# Shaping a minibinder for a DinB-like protein

The target is a DinB-like domain-containing protein from Actinomycetes.

Target sequence: MTDAEYLWEPVGGCWSVRRRADGPGRGAAQLIGAGEWGRDGAPDSPWPPPLTTIAWRLDHLSETLMGRASHLGGDRTFTRAADVSPADAAGAIARIRRTAADWRRSLLQIAESDDDRTGLSSYPYGSDAEETFPSIVWWMNQEILHHGAEIALLRDLYVHRAR

Starting binder sequence: MSSSSLFRRLAELVVLVLEIENEEDEEEFEELAAKFVREIRNSGFSDEDVDQAVQFIVALLRIAKSFNRDRDEDERER

Backbone model:
């Protein structure tokens, strides 16, 4: 995936990953995380949801994989405020593969005898005291399918784009 | 196979979509997916439920192929 595709906006005003020095995009209140690059966001989810670049979808999905892996079977230190977004497509692809592997490792660490336990995670809401392991796993499956399918559509649109 | 074991295998298939890098990984995914389908069929699920599981796996493969579309650059966009 080239940086041109990674950052392609099918319409004007997409939410994306941006250099923090450039500020947030149209309709965004902030760039999430720390470091040189951040993802467009707002304290309240806008309605209708903004259209996004592939960069935004990969960055969000990588965050959720890393956050759930950190809190499920990890050291529980991940926060959105400390998250560092990648600078380019190559960095984003490497990151999604790394964070996916971390999540898969977390799945392998939880014994079946623990399926009914709660309090396994405080990511992303700060108080997931009633979430069980199967609920967390299903939440992550929905994120992968949802954002994966949107990325697939954006790639198809890019191939067929008017030039 | 227990419901918990089937659920874990499905969750592994879902995340493995994001880890597929080459044809060998795709073949391995397809073998794991075929095994999962056999296991749900042998666990007493209806033919309709098995068909829905197959459709779900096809959707997962579409995502994986989208992420890896660039590996055949000479054949890309044909």
């Amino acid at each position: 995936m080239t940086d041109a595709e990674y950052l392609w906006e099918p319409v004007g005003g997409c939410w994306s990953v941006r250099r923090r020095a450039d500020g947030p995009g149209r309709g965004a209140a902030q760039l999430i995380g720390a470091g040189e690059w951040g993802r467009d966001g707002a304290p309240d989810s806008p309605w209708p949801p903004p259209l996004t670049t592939i960069a935004w979808r990969l960055d969000h999905l990588s965050e959720t994989l890393m956050g759930r892996a950190s809190h499920l079977g990890g050291d529980r230190t991940f926060t959105r405020a400390a998250d560092v977004s990648p600078a380019d497509a190559a960095g984003a692809i490497a990151r999604i593969r790394r964070t996916a592997a971390d999540w898969r490792r977390s799945l392998l660490q939880i014994a079946e005898s623990d399926d009914d336990r709660t309090g396994l995670s405080s990511y992303p809401y700060g108080s997931d005291a009633e979430e069980t392991f199967p609920s967390i796993v299903w939440w992550m499956n929905q994120e992968i399918l949802h954002h994966g399918a949107e990325i697939a559509l954006l790639r198809d649109l890019y191939v067929h784009r008017a030039r | 196979m227990s419901s918990s074991s089937l659920f874990r295998r499905l969750a592994e298939l879902v995340v493995l979509v994001l880890e597929i890098e080459n044809e060998e990984d795709e073949e391995e995914f397809e073998e794991l997916a075929a095994k999962f389908v056999r296991e749900i069929r042998n666990s007493g699920f209806s033919d309709e439920d098995v068909d829905q599981a197959v459709q779900f796996i096809v959707a997962l493969l579409r995502i994986a192929k989208s992420f890896n579309r660039d590996r055949d650059e000479d054949e890309r966009e044909r």

Every structure and outcome here is a model's prediction, untested by experiment.

## Helix 3 and the middle of helix 1

Round 1 makes L60→F/F67→I in the binder's helix 3, where L60 grazes target L145 and F67 rests on target I151. What happens when the aromatic ring changes places?

Result: A large predicted loss. F60 packs against target I144 and L145, but I67 leaves I151 and makes only a backbone hydrogen bond to target R155. The shorter, branched side chain may lack the reach.

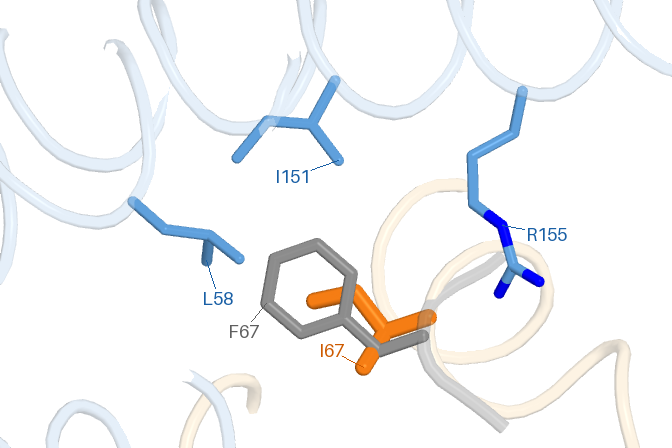
F67→I near target I151 and R155, with the old side chain gray, the new one orange and target residues blue. Throughout, dashed lines are the polar contacts of just the one model drawn; the text goes by what most predictions agree on, which may be fewer bonds.

Round 2 tries S2→T/R8→E/E12→D/F67→Y on the starting design. Binder R8 forms a salt bridge with target D115, hydrogen-bonds to the I110 backbone and lies against E112 and F133. F67 meets target I151, while S2 and E12 make glancing contacts. How does reversing the charge at position 8 play out?

Result: The design is far less likely to bind, by the model. D12 pairs with target R104, but E8 touches only target A111, and Y67 loses I151. An acid probably suits the acidic patch around E112 and D115 poorly.

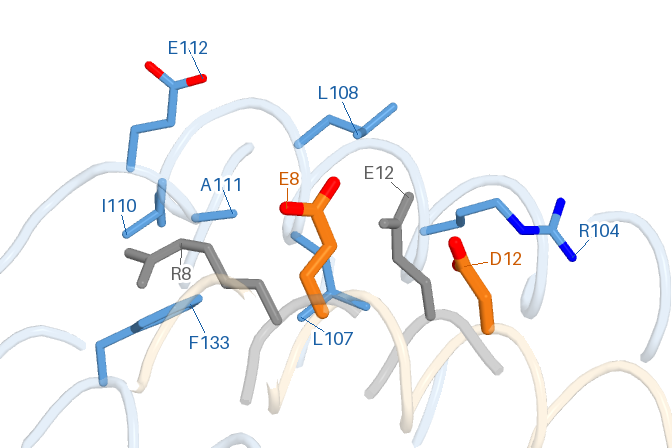
R8→E and E12→D among target R104, L107, A111, E112 and F133.

Binder A11 sits against target L107, and F67 against I151. What does round 3, A11→V/F67→L, do to that packing?

Result: The pair is predicted to be very damaging. V11 adds target V137, but binder V15 loses target I144, and L67 only brushes I151. Valine may hold helix 1 away from the surface.

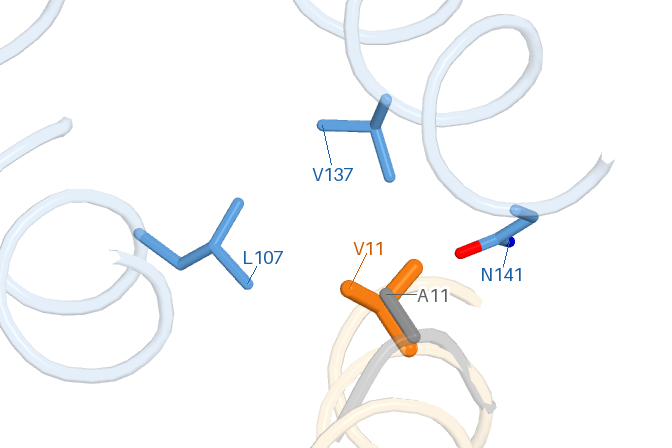
A11→V beside target L107, V137 and N141.

Round 4 brings S5→R/A11→G/L16→R/R62→Y. Binder A11 and L16 lie on target L107 and R104 respectively, S5 skims E112, and R62 has no lasting partner. How does a smaller residue at 11 fare alongside more positive charge on helix 1?

Result: A predicted gain, and this becomes the running best. G11 makes only light contact, while binder E12 settles onto target L107 and the F7 backbone hydrogen-bonds to target N141. Glycine may let the helix nestle closer, though no substitution is isolated. R16 lies against the like-charged target R104, and Y62 finds no partner.

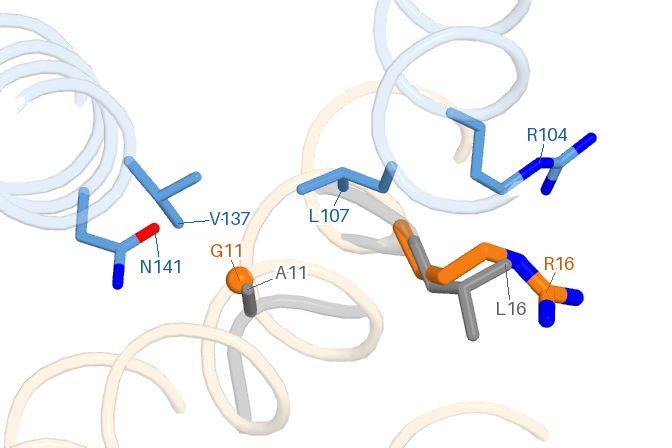
A11→G and L16→R with target R104, L107, V137 and N141.

In this running best, binder F7 meets target W138 and N141, and V15 fits among target A100, W103, R104 and I144. What follows from trimming both in round 5, F7→I/V15→A?

Result: Binding becomes less likely, by the model. I7 packs on target V137 and W138 without the bond to N141, and A15 retains only R104. Alanine probably leaves a hydrophobic hollow underfilled.

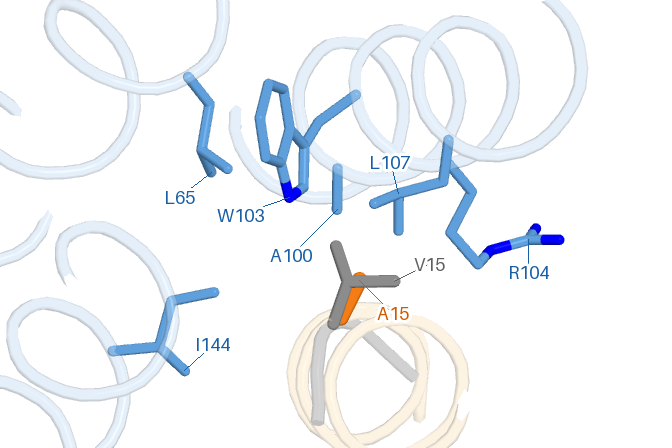
V15→A facing target A100, W103, R104 and I144.

## Around positions 18 and 59

Round 6 is E12→D/L18→E/F67→L/R76→L. Binder L18 contacts target L65, I96, A100 and I144, E12 touches L107, F67 touches I151, and R76 is free. What does a charge do in that nonpolar site at 18?

Result: The set is predicted to be tolerated, with no clear change, so the running best stays. E18 keeps target I96 and A100, D12 pairs with R104, and L67 packs on G148 and I151. Position 18 seems forgiving, and leucine at 67 can reach I151 in this setting.

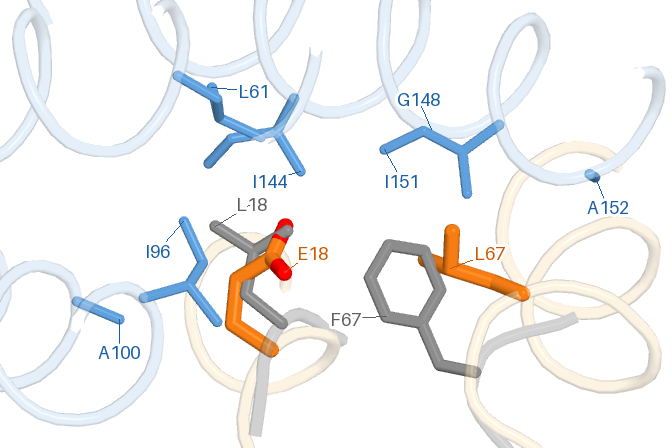
L18→E and F67→L with target I96, A100, I144, G148 and I151.

Binder D25 only skims target R97, and A59 rests on target L145. Does round 7, D25→S/A59→V, shift the balance?

Result: The prediction hardly moves, and neither substitution is kept. S25 has no lasting contact and V59 still meets L145, so the added bulk apparently finds nothing new.

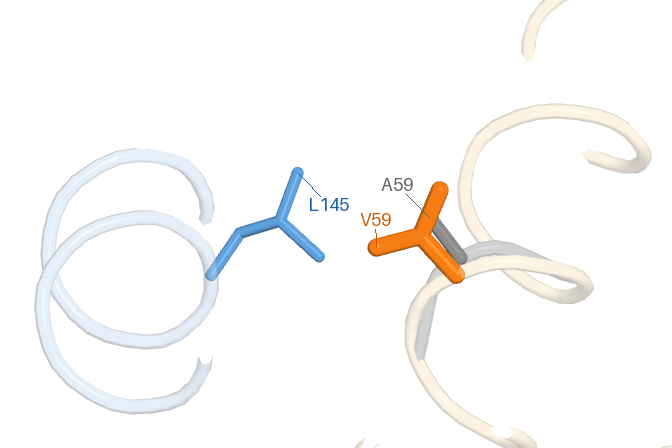
A59→V next to target L145.

Round 8 combines G11→I/L18→I/E19→Y/N68→E. Binder G11 lies lightly over target L107, V137 and N141, L18 occupies its nonpolar site, E19 forms a salt bridge with target R104, and N68 grazes R155. What comes of a more hydrophobic helix 1?

Result: The model predicts a large loss. I11 packs on target L107 and V137, I18 keeps most of its partners, and Y19 reaches R97, A100 and A101 but gives up the salt bridge. Round 4's new contacts at binder F7 and E12 vanish, again suggesting that bulk at 11 displaces the helix.

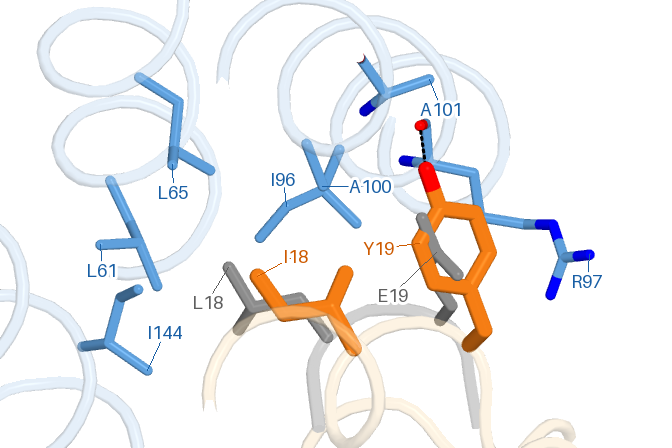
L18→I and E19→Y near target I96, R97, A100, A101 and I144.

## The hydrophobic face and its polar edges

In round 9, the substitutions are S4→A/V15→A/F56→S/R71→I. Binder S4 touches target P134, V15 fills its hollow, F56 covers target W138, N141 and L145, and R71 pairs with D156. How does moving hydrophobic bulk from the center to a loop work out?

Result: This is predicted to be damaging. A4 keeps P134, and I71 finds target E5, R155, Y158 and V159, but A15 holds only R104 and S56 scarcely reaches L145. Peripheral packing seems a poor replacement for the central contacts.

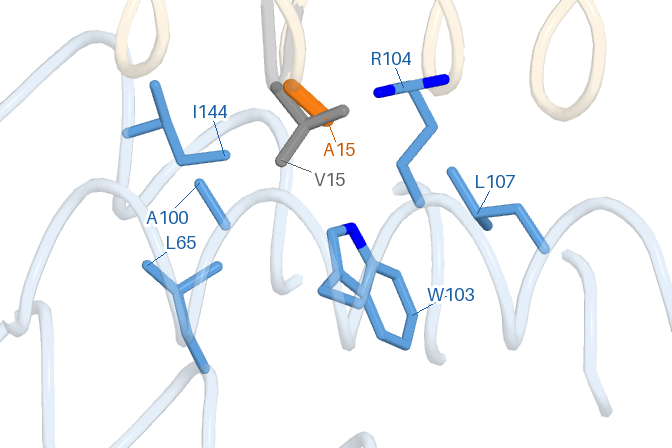
V15→A opposite target A100, W103, R104 and I144.

Binder R5 brushes target E112, while E75 in helix 4 lies on target Y158, near the like-charged E5. How much rides on these charges in round 10, R5→N/E75→K?

Result: There is no clear predicted gain or loss, and the running best stands. N5 hydrogen-bonds to E112 and K75 leaves the interface, suggesting that these edge contacts count for little.

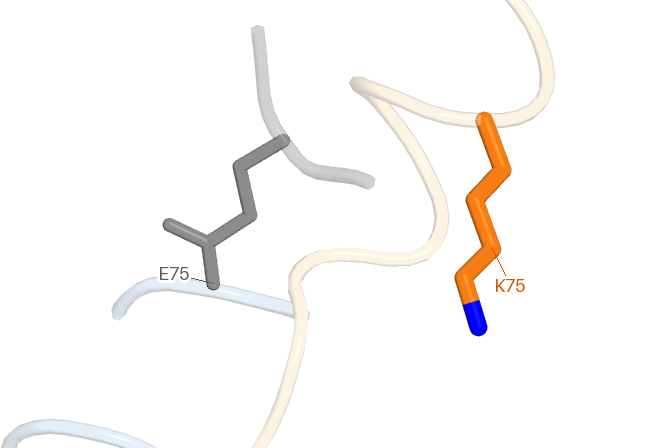
E75→K, with the old binder laid onto the new pose and no target residue close enough to draw.

Round 11 tests V15→A/F56→S/I63→M/D72→R. Binder V15 and F56 hold the sites just described, I63 covers target L145, G148 and A149, and D72 bonds to target R155 and the M1 backbone. Where does this combination land?

Result: The design is less likely to bind, by the model. A15 and S56 shed contacts as before, M63 loses L145, and R72 has no partner. Every design with V15→A has fallen behind, which implicates it without isolating it.

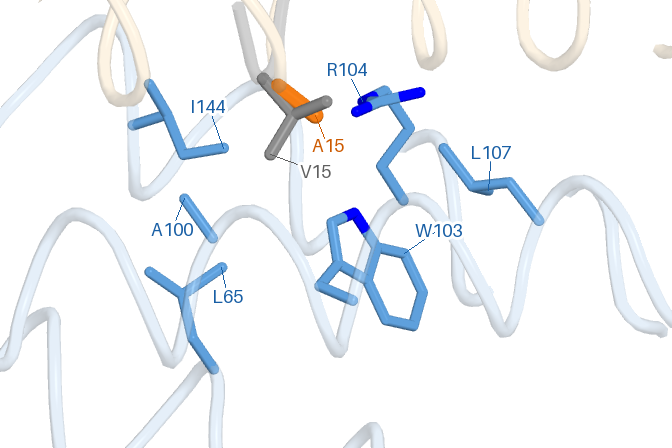
V15→A shown with target A100, W103, R104 and I144.

Round 12 introduces L18→F/L60→Y/R71→W/E75→K. Binder L18 sits by target I96 and I144, L60 grazes L145, R71 pairs with D156, and E75 touches Y158. What is the effect of several new rings?

Result: A predicted loss. F18 reaches target L61, Y60 packs on I144 and L145, W71 meets M1 and I93, and K75 is free. Meanwhile, binder V14 loses target N141 and I144, and E19 loses its salt bridge. A ring at 60, also present in round 1, may crowd the neighboring helix 1 contacts.

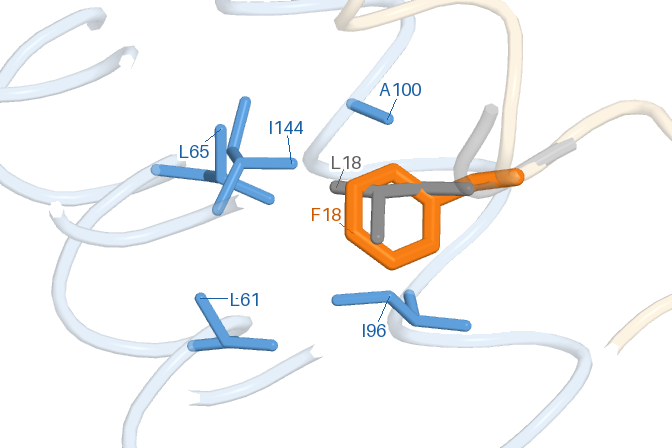
L18→F among target L61, L65, I96, A100 and I144.

Binder S66 rests on target A152, with its backbone bonded to R155. What happens when it and L18, still beside target I96 and I144, both grow in round 13, L18→F/S66→F?

Result: Both are predicted to be tolerated, but neither is carried forward. F18 holds target I96, A100 and I144, while F66 spreads over A152, R155 and D156. This points away from F18 as the cause of round 12's loss.

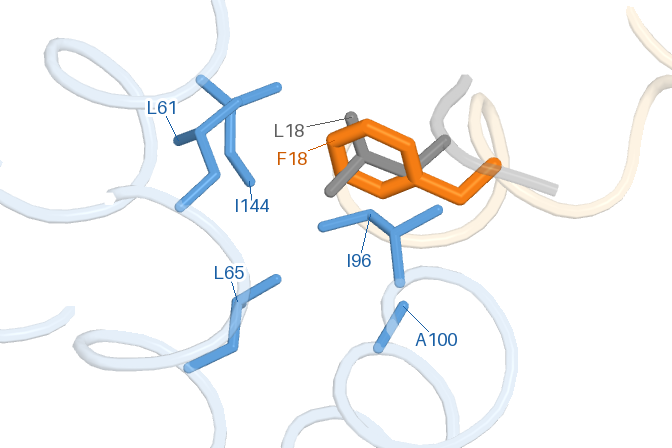
L18→F beside target I96, A100 and I144.

## Position 63 and the ends of the interface

Round 14 applies R16→E/I63→S/E75→D/R78→H. Binder R16 lies against target R104, I63 covers L145, G148 and A149, E75 touches Y158, and R78 is free. How does a polar residue at 63 fare, together with an acid facing R104?

Result: The combination is predicted to be highly damaging. S63 hydrogen-bonds to the backbone of target L145 and A149 but packs only on G148. E16 forms no salt bridge, and D75 and H78 have no partners. Hydrogen bonds probably cannot replace the nonpolar cover at 63.

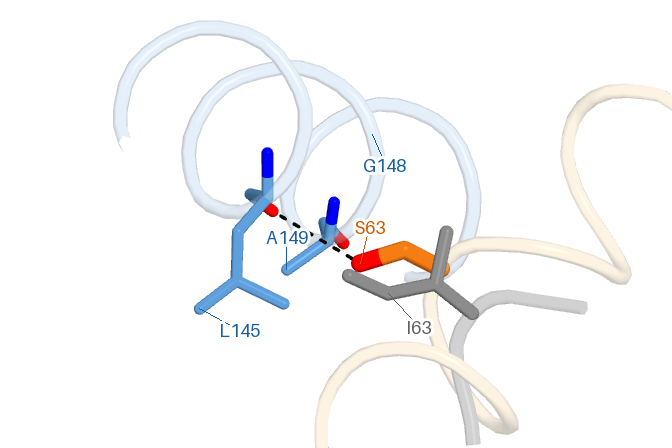
I63→S over target L145, G148 and A149.

Binder S4 touches target P134, N68 skims R155, R71 pairs with D156, and D72 bonds to R155 and M1. What should we expect of round 15, S4→W/N68→E/R71→K/D72→E?

Result: Binding is much less likely, by the model. W4 still meets only P134, and E68, K71 and E72 all lack lasting contacts, although binder D70 takes over the salt bridge to R155. These contacts do not fully explain so large a drop.

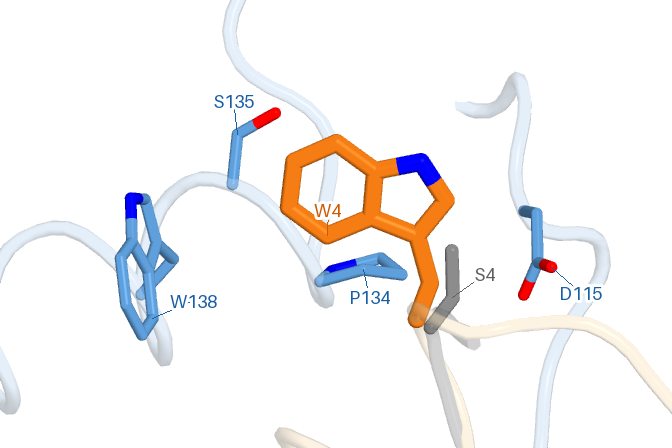
S4→W near target D115, P134, S135 and W138.

Round 16 makes R9→Y/G11→L/E21→S/I63→H. Binder R9 and E21 form salt bridges with target E112 and R97 respectively, G11 lies over L107, and I63 covers L145, G148 and A149. How does the interface respond across both helices?

Result: A large predicted loss, and the model cannot place the binder with confidence. No new contacts can be read, though bulk at 11 and polarity at 63 have both accompanied earlier losses.

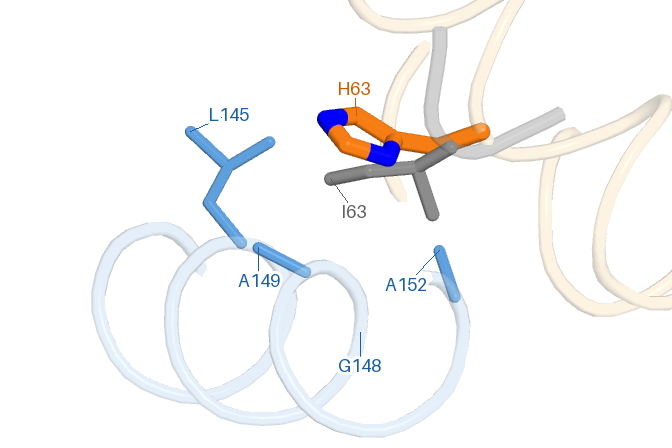
I63→H with target L145, G148, A149 and A152.

Round 17 pairs E21→K/I63→M. Binder E21 packs and forms a salt bridge with target R97, and I63 lies across L145, G148 and A149. What follows from a reversed charge and a longer side chain?

Result: The pair is predicted to be advantageous and becomes the running best. K21 still packs on R97 without the salt bridge, and M63 keeps isoleucine's partners. Binder L18 gains target L61, S66 bonds to D156, and F67 adds G148. Flexible methionine may help helix 3 settle, but it was also in round 11's loss and cannot take sole credit.

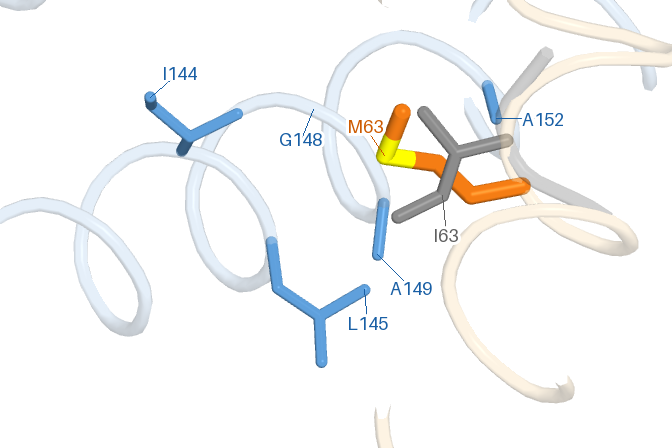
I63→M against target I144, L145, G148, A149 and A152.

Round 18 adds R5→H/V15→Y/M63→L/F67→V to that design. Binder R5 now pairs with target E112, V15 meets A100, W103 and R104, M63 covers L145, G148 and A149, and F67 lies on G148 and I151. What does a ring at 15 do when the one at 67 is removed?

Result: The model predicts a loss. H5 bonds to target D115, L63 keeps methionine's partners, and Y15 adds L107, but V67 loses G148 and I151. Binder L18 also slips off target L61 and A100, perhaps nudged by the tyrosine.

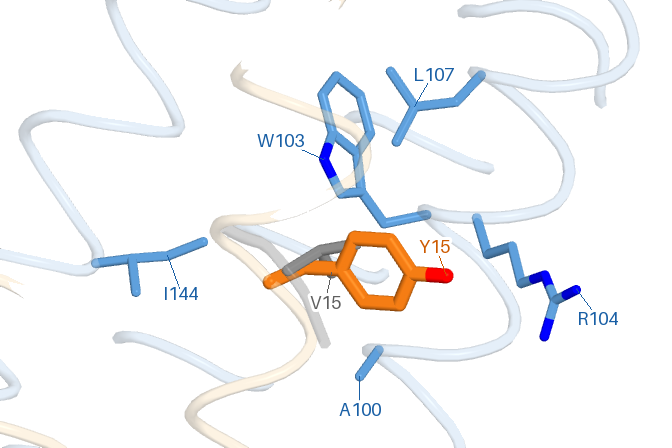
V15→Y among target A100, W103, R104, L107 and I144.

## What this target wants

The best design comes from round 17 and carries S5→R/A11→G/L16→R/E21→K/R62→Y/I63→M. By the model, it is far more likely to bind than the start, and its interface is confidently predicted.

Its sequence: MSSSRLFRRLGELVVRVLEIKNEEDEEEFEELAAKFVREIRNSGFSDEDVDQAVQFIVALLYMAKSFNRDRDEDERER

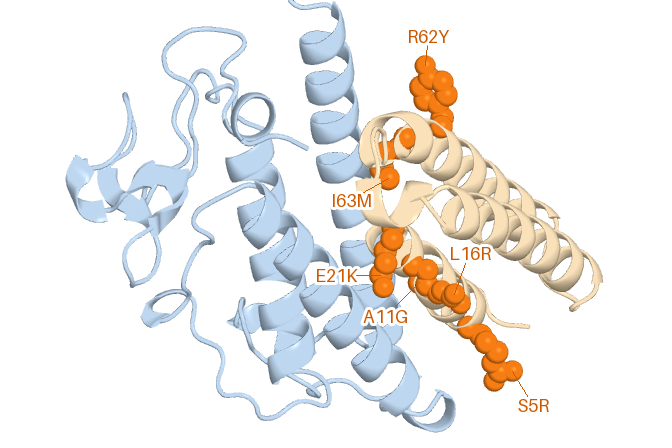
The whole final complex, with the target pale blue, the binder pale orange and side chains that differ from the start as orange spheres.

Since substitutions always came in groups, preferences at single positions are inferences. On binder helix 1, the predictions favor arginine at 8 facing target E112 and D115, supported by R5 and R9. They favor an aromatic at 7 against target W138, a tiny residue at 11, valine-sized hydrophobes at 14 and 15, and glutamate at 19 to pair with target R104. Position 18 packs near target I96 and A100 but accepts varied side chains.

On helix 3, they favor phenylalanine at 56 over target W138 and L145, a nonpolar residue such as methionine at 63 over G148 and A149, and phenylalanine, or possibly leucine, at 67 to reach I151. Binder S66 and R69 add polar bonds around target R155 and D156.

The predictions argue against an acid at 8, bulk at 11, alanine or tyrosine at 15, serine at 56, rings at 60, polar residues at 63, and isoleucine or valine at 67. A side chain's new contacts appear to be worth little if its neighbors lose their fit.